The target here is a putative DNA-binding cyclic-nucleotide binding protein from Mariniradius, and the binder is a 69-residue minibinder.

Target sequence: MESLQQLFGRFLALPQESQNKLESILTEKTLQKGELWIQEGEICDKIGFIERGLMRSFYYKDKKDITISFSTKGEFISSMSSFISRMPSYESAEALEICQVIEFQYDQLMPLLIEDRHVAYLYQRILEQNYIELEEHLIFSKFKSAKERYLELMETKPYIIHKASVGQIASYLDMSLETLSRIRATI

Starting binder: GEEEILEYLRKFEELFPFIDYFKIEESIKSITDEKDKKIFLEAILEHYDKGLSIEELIELAKKKVKENQ

Co-folded model of the target and the binder:
């Protein structure tokens, strides 16, 4: 495992004591391809940091699998609505390949935020980044054409085409496979 | 096309990475006979989880078509 400063230093420089506290509550987990990490209907009690691999979040609507987001190396993953509200998650999360994930449990992390202002600032920076990403995704979904959504995905997350299925990508882009194929052929 | 061919393609939408799906789609366009298309798709479905690269899988499926001509 890389040092916590190497992993999280782009968010906030952490004093050594704060790093020690975080190290005392983290666990590492290896996920296999297809392994569920978060399960719909359960309260999500963890935040993950992806060291390696690609994960997605998804839910079922009328027996149809719909991809909400993709997350990869250097990114945090959680069901934040469930983690924050303590209500059952509406989404699941799974590994799309072998993944290495650092986990922080709710019951261990939340007290630490009260105890250590530097850890609290790290959490604040994580939430700020998540808010920015959610706002950008809302704009992406509401105001961009199908072609613009496709091009933006290919520019910003080109790595997903090797691991995510065409159905997962089509549902993420909110378009039919026919539309996706037509756009791809005309570019 | 034939309903059976469409059923294979629906399965492939969930089985293959984005880039591999379109490599399969491109390869099947060169096959005009519907019986040959079915042989190709069946071979893909039977062997996709055997550790072959997408190129190896497509080549195996093309070989199966040729063997039945």
């Amino acid at each position: 495992m890389e040092s916590l400063q190497q992993l999280f230093g782009r968010f906030l420089a952490l004093p050594q004591e704060s790093q020690n506290k975080l190290e005392s509550i983290l666990t590492e987990k290896t996920l296999q391809k297809g392994e569920l990490w978060i399960q719909e209907g359960e309260i999500c009690d963890k935040i993950g940091f992806i060291e390696r691999g690609l994960m997605r979040s998804f839910y079922y609507k009328d027996k149809k699998d719909i991809t909400i987001s993709f997350s990869t190396k250097g990114e945090f993953i959680s069901s934040m609505s469930s983690f924050i509200s303590r209500m059952p998650s509406y989404e699941s999360a799974e590994a799309l390949e072998i993944c290495q994930v650092i986990e922080f449990q709710y019951d261990q992390l939340m007290p630490l935020l009260i105890e250590d202002r530097h850890v609290a600032y790290l959490y604040q920076r994580i939430l700020e980044q998540n808010y920015i990403e959610l706002e950008e995704h809302l704009i992406f979904s509401k105001f961009k054409s199908a072609k613009e959504r496709y091009l933006e995905l290919m520019e910003t997350k080109p790595y997903i085409i090797h691991k995510a299925s065409v159905g997962q990508i089509a549902s993420y882009l909110d378009m039919s496979l026919e539309t996706l194929s037509r756009i791809r052929a005309t570019i | 096309g034939e309903e059976e061919i469409l059923e294979y393609l629906r399965k492939f939408e969930e089985l293959f990475p984005f880039i591999d799906y379109f490599k399969i789609e491109e390869s099947i366009k060169s096959i005009t006979d519907e019986k040959d298309k079915k042989i190709f798709l069946e071979a893909i479905l039977e062997h996709y989880d055997k550790g072959l690269s997408i190129e190896e899988l497509i080549e195996l499926a093309k070989k199966k078509v040729k063997e039945n001509q």

Whether a design is called better or worse below rests on scores computed from predicted structures; neither the structures nor the outcomes were measured in a lab.

Round 1, Phe18Lys — predicted call: worse. The starting binder stayed on as the reference. Phe18 sits at the start of the binder's second helix, and in the reference its ring lies among the target's Tyr150, Ile161, Val166, Ile169, Leu180 and Arg184. Its backbone also pairs with the backbones of Ile161 and Ala164. With lysine there, the model no longer settled on a dependable placement, so the new contacts can't be read. A likely reason is that a flexible, positively charged chain suits this mostly greasy pocket poorly, especially with the target's own Arg184 at its edge.

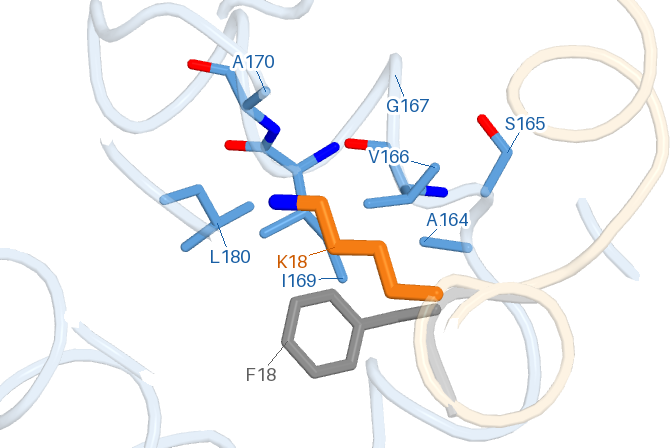
Phe18Lys, with the old side chain in gray, the new one in orange and target residues, including Val166, Ile169 and Leu180, in blue. These views use one predicted model apiece and draw its polar contacts as dashes; the discussion ignores those that don't recur across predictions.

Here's what round 2's mutation, Glu14Tyr, is predicted to do to this binder: it raises affinity, by a large margin. It became the new reference. Residue 14 lies in the loop after the binder's first helix. The original glutamate only grazed the target's Ser165, whereas the tyrosine lies against Gly167 and Gln168. Nearby, binder Glu13 gained contact with Gly167 but lost Val166, Phe18 reached Met154, and Phe22 reached Leu180. The probable gain is a broad aromatic surface where a short acidic chain had found little to hold.

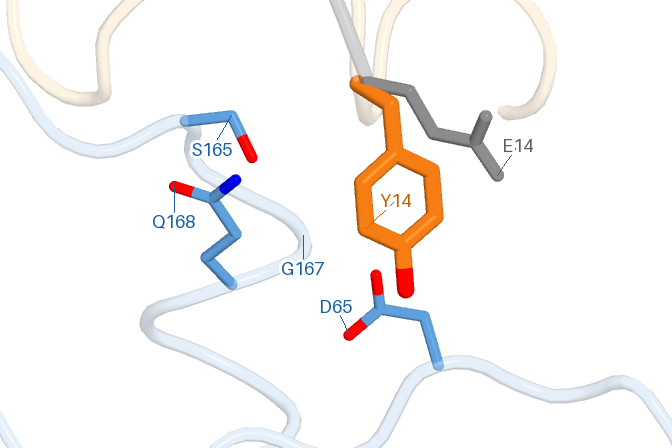
Glu14Tyr beside the target's Asp65, Ser165, Gly167 and Gln168.

For the binder in complex with the target, the round 3 variant, Glu13Met with Tyr14Arg and Ala43Leu, is predicted to be a strongly affinity-reducing change. The reference kept Glu13, Tyr14 and Ala43. Before the change, Glu13, on the first helix, used its backbone to hydrogen-bond Ser165 and pair with Gly167, while its side chain lay against Gly167 and Leu177. Tyr14 covered Gly167 and Gln168. Ala43, on the third helix, had no steady contact with the target. None of the three replacements was placed with confidence. Losing the Tyr14 ring may have contributed, but with three mutations made together the blame can't be divided.

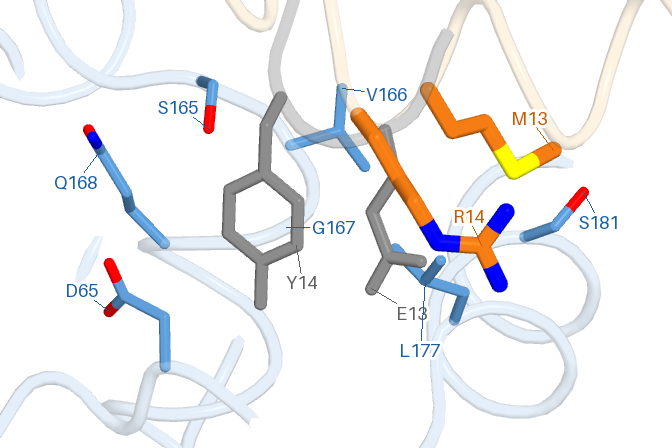
Glu13Met and Tyr14Arg near the target's Ser165, Val166, Gly167, Gln168 and Leu177.

As a result of round 4's Glu13Asp, Tyr14Phe and Phe18Tyr, predicted affinity decreases sharply. The reference was unchanged. All three positions touch the target in the reference: Glu13 and Tyr14 around Gly167, and Phe18 in the pocket bounded by Tyr150, Met154, Ile161, Val166, Ile169, Leu180 and Arg184. In the variant, none of the new side chains had a trustworthy position. Each swap looks mild on paper, since aspartate keeps the charge and the other two keep the ring. The contacts therefore don't explain the size of the fall, or which mutation caused it.

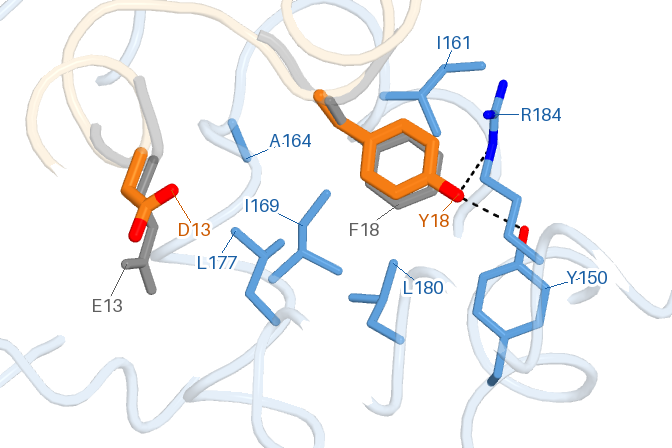
Phe18Tyr and Glu13Asp, with the target's Tyr150, Ile161, Ile169, Leu177 and Arg184 among the residues drawn.

Round 5, Glu13Asp plus Ile19Val — predicted call: worse. The reference carried on without them. Aspartate at 13 held on to the backbone links with the target's Ser165 and Gly167, but its side chain no longer lay against Gly167 and Leu177. It is one carbon shorter than glutamate, which probably accounts for the lost reach. Val19, on the second helix, matched the old isoleucine contact for contact: backbone pairing with Ile161, and packing on Ile161 and His162. Binder Phe22 also lost Leu180. The visible losses are mostly at position 13, though the pair was not tested separately.

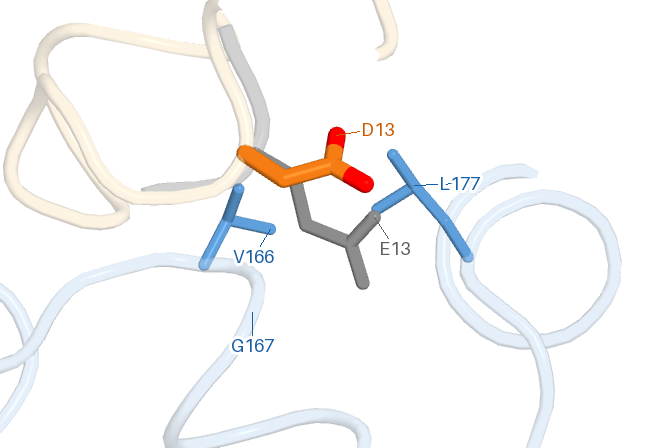
Glu13Asp facing the target's Val166, Gly167 and Leu177.

Here's what round 6's pair, Glu13Gln and Phe18Leu, is predicted to do to this binder: it lowers affinity, and by a lot. Neither was kept. Leu18 preserved the backbone pairing with Ile161 and Ala164 and still touched Ile161, Val166 and Ile169, but it gave up Tyr150, Met154, Leu180 and Arg184. Leucine is greasy enough for the pocket, so the likelier shortfall is the missing aromatic ring. Gln13, meanwhile, kept its backbone pairing with Gly167, added one with Val166, and packed on Val166 and Leu177. Elsewhere, Phe16 lost its own backbone pairing with Val166, Tyr14 exchanged Gln168 for Leu177, Pro17 gained Lys163, and Tyr21 lost Leu177. The whole edge shifted, so position 18 can't take all the blame.

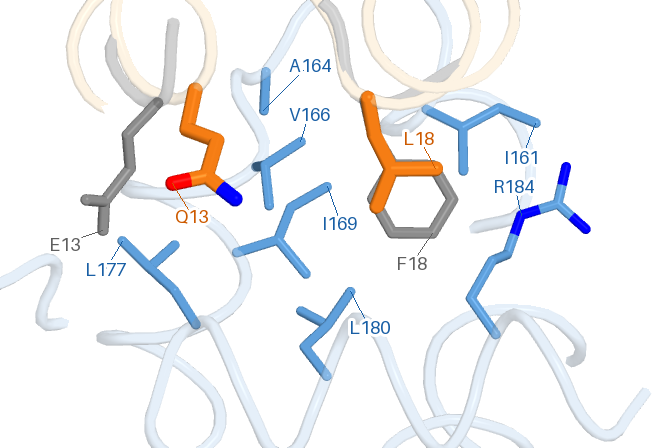
Phe18Leu and Glu13Gln, with the target's Ile161, Val166, Ile169, Leu180 and Arg184 among those drawn.

For the binder in complex with the target, round 7's triple variant, Leu6Lys with Pro17Thr and Phe18Tyr, is predicted to be an affinity-enhancing change. All three mutations were carried into the new reference. Tyr18 kept every packing contact of the phenylalanine and added side-chain hydrogen bonds to Tyr150 and Arg184, at the cost of the backbone pairing with Ile161. Thr17, in the loop before the second helix, touched Lys163 as well as the His162 that proline had reached. Residue 6, on the first helix, had no steady target contact before or after. Tyr14 also picked up Asp65, including a hydrogen bond to its backbone. A polar group on an intact ring may have helped at 18, but the same Phe18Tyr had sat in the failed triple of round 4, so its own share remains open.

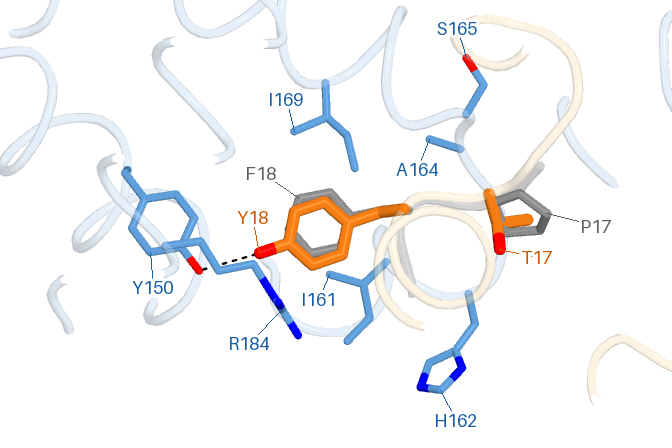
Phe18Tyr and Pro17Thr near the target's Tyr150, Ile161, His162, Ala164 and Arg184.

As a result of round 8's single mutation, Phe16Ser, predicted affinity decreases sharply. The reference kept its phenylalanine. Phe16 sits in the loop between the first two helices, and its one listed link to the target is backbone pairing with Val166. With serine, that pairing vanished, leaving only a glancing approach to Ser165 and Val166. Tyr18 lost its packing on Tyr150 and its hydrogen bond to Arg184 too. Since the old side chain had no listed contact with the target, its value may lie in steadying the loop, though the contacts can't confirm that.

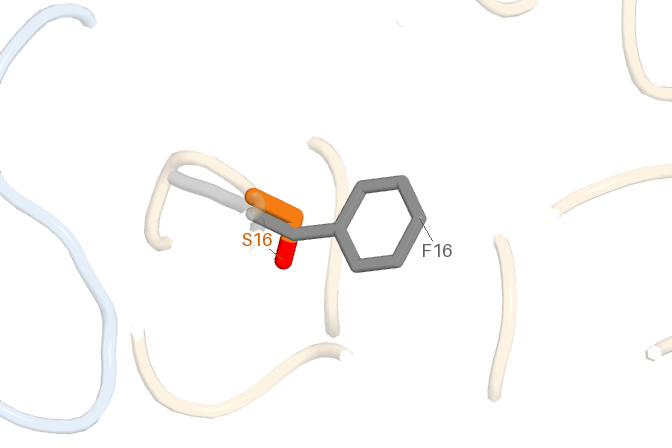
Phe16Ser, with no target residue close enough to be drawn.

Round 9, Ile19Val plus Glu26Asp — predicted call: better. Both mutations joined the reference. Val19 again reproduced isoleucine's contacts with Ile161 and His162. The clearer change was at position 26, further along the second helix, where glutamate had no steady contact and aspartate formed a salt bridge with the target's Arg184. That opposite-charge pairing is the likeliest source of the gain, although the two mutations arrived together. There were costs: Tyr18 lost Val166 and its hydrogen bond to Arg184, and binder Lys29 now sat near that arginine with the same charge.

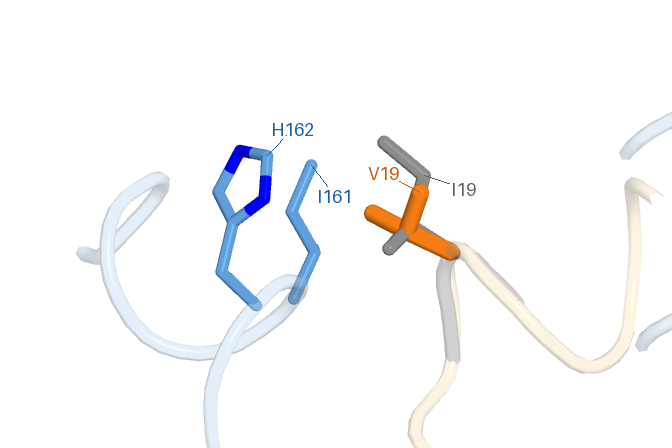
Ile19Val beside the target's Ile161 and His162.

Here's what Tyr21Met, alone in round 10, is predicted to do to this binder: it lowers affinity by a large margin. The reference kept Tyr21. This second-helix residue lies against the target's Val166 and Leu177, and the methionine replacing it had no reliable pose. Methionine is greasy but flexible and lacks a ring, so a flat aromatic surface may be what counts here.

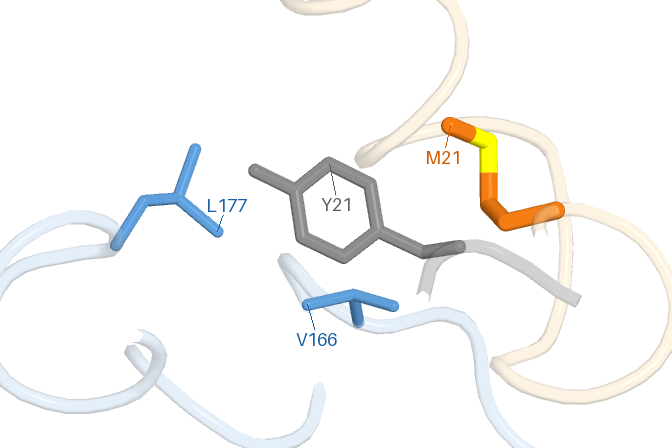
Tyr21Met against the target's Val166 and Leu177.

For the binder in complex with the target, round 11's Tyr14Phe variant is predicted to be an affinity-neutral change. The tyrosine stayed in the reference. Phenylalanine still packed on Gly167 and Gln168, and touched Asp65 besides. The two residues differ only by a hydroxyl, so the ring probably does most of the work at this position.

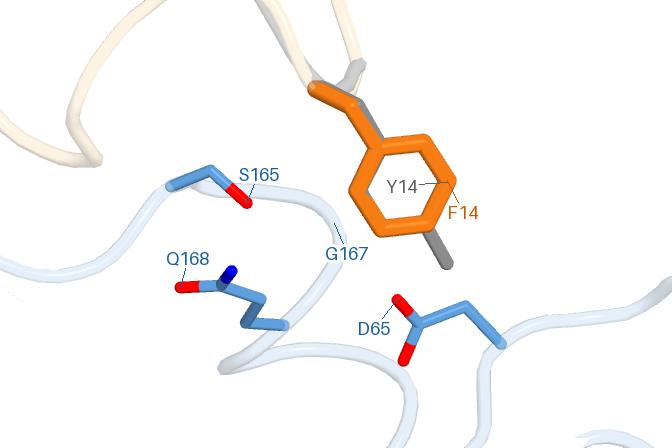
Tyr14Phe near the target's Asp65, Ser165, Gly167 and Gln168.

As a result of round 12's Glu13Ala, Phe16Lys and Thr17Asn, predicted affinity decreases sharply. None was carried forward. The reference used Glu13 on Gly167 and Leu177, Phe16 for backbone pairing with Val166, and Thr17 on His162 and Lys163. All three new residues lacked a confident placement. Alanine offers far less side chain than glutamate, which may have hurt, but the three effects can't be separated.

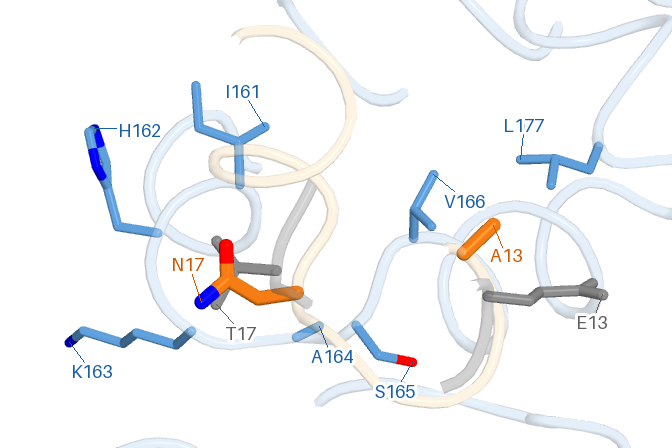
Thr17Asn and Glu13Ala, with the target's His162, Lys163, Ser165, Val166 and Leu177 among those drawn.

Round 13, Phe22Glu — predicted call: far worse. The reference was left as it was. On the second helix, Phe22 packs on the target's Val166, Ser181 and Arg184. Glutamate made a salt bridge with Arg184, and binder Glu25 made another, but Asp26 lost the one it had. Glu13 gained backbone links to Ser165 and Val166, while Tyr18 lost Met154. The new charge pairs evidently didn't make up for the lost greasy ring, at least in the prediction.

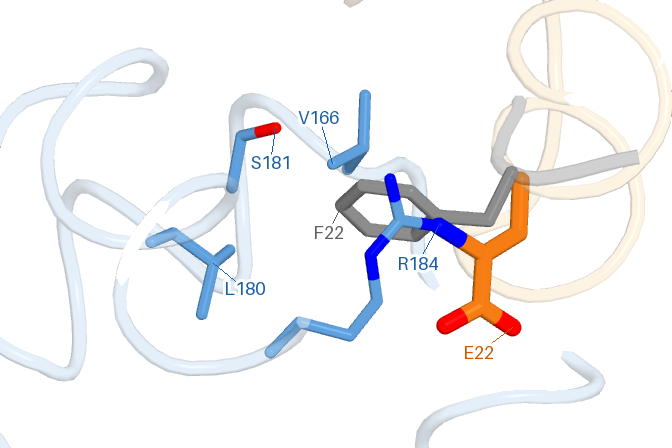
Phe22Glu facing the target's Val166, Leu180, Ser181 and Arg184.

Here's what round 14's Glu13Met, Tyr18Glu and Tyr21Phe are together predicted to do to this binder: they lower affinity considerably. The reference held. Glu18 gained a salt bridge with Arg184 and kept a hydrogen bond to Tyr150, but lost Met154 and Leu180. Phe21 kept Val166 and lost Leu177. Met13 packed on Val166 and Leu177, with backbone pairing to Val166 and Gly167. Around them, Tyr14 swapped Gln168 for Leu177, and Phe22 lost Val166 and Ser181. Placing a charge in the greasy pocket at 18 is a plausible cost, but not an isolated one.

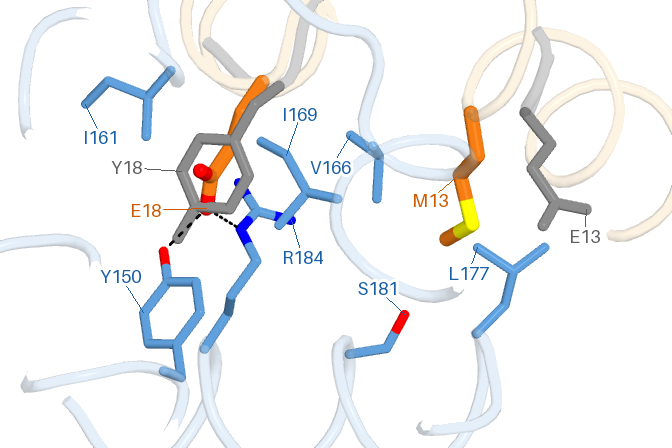
Tyr18Glu and Glu13Met, with the target's Tyr150, Val166, Ile169, Leu177 and Arg184 among those drawn.

For the binder in complex with the target, round 15's variant, Tyr14Thr with Thr17Ile and Asp26Gln, is predicted to be a strongly affinity-reducing change. The reference was retained. Thr14 merely brushed Ser165, losing Gly167 and Gln168. Gln26 lost the salt bridge to Arg184, as expected for an uncharged side chain. Ile17 actually gained Ala164 while keeping His162 and Lys163. Tyr18 regained Arg184 but let go of Tyr150. The losses at 14 and 26 fit the decline, without showing which mattered more.

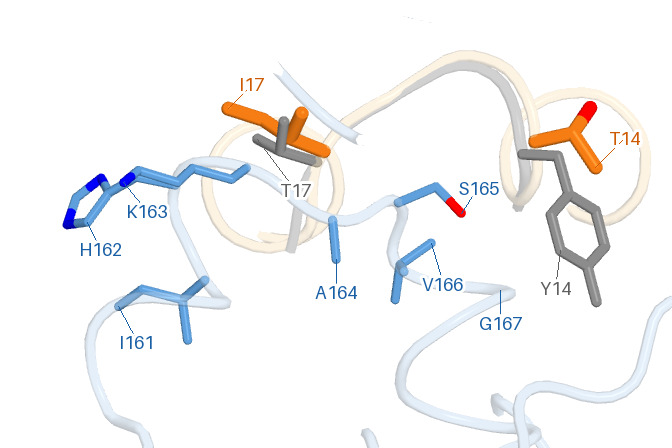
Thr17Ile and Tyr14Thr near the target's His162, Lys163, Ala164, Ser165 and Gly167.

The best design overall was the round 9 reference, predicted to bind far better than the starting binder. It carries Leu6Lys, Glu14Tyr, Pro17Thr, Phe18Tyr, Ile19Val and Glu26Asp.

Final binder: GEEEIKEYLRKFEYLFTYVDYFKIEDSIKSITDEKDKKIFLEAILEHYDKGLSIEELIELAKKKVKENQ

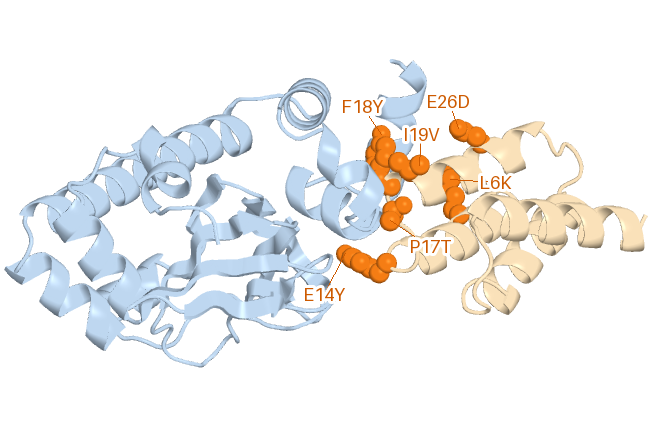
The whole final complex, with the target in pale blue, the binder in pale orange, and the side chains at 6, 14, 17, 18, 19 and 26 as orange spheres.

What the predictions favor for this target is a binder that lays aromatic rings over its greasy surface and saves charge for the rim. Position 14 wants a ring over Gly167 and Gln168, with or without a hydroxyl. Position 18 favors a large aromatic among Tyr150, Ile161, Ile169 and Leu180; lysine did worse alone, while leucine and glutamate failed only in company. Tyrosine at 21 and phenylalanine at 22 are best kept, since methionine at 21 and glutamate at 22 each fell far behind on their own. Phenylalanine at 16 also deserves protection, even though its visible link to Val166 runs through the backbone.

Glutamate at 13 looks worth keeping for its place by Gly167 and Leu177, though every replacement was tested alongside others. Threonine at 17 and valine at 19 are compatible with the best design, but neither has a proven benefit of its own. Near Arg184, an acidic residue at 26 is promising, with aspartate making the contact that glutamate missed. The main thing to avoid is trading a buried ring for a charge, even one that finds a salt bridge.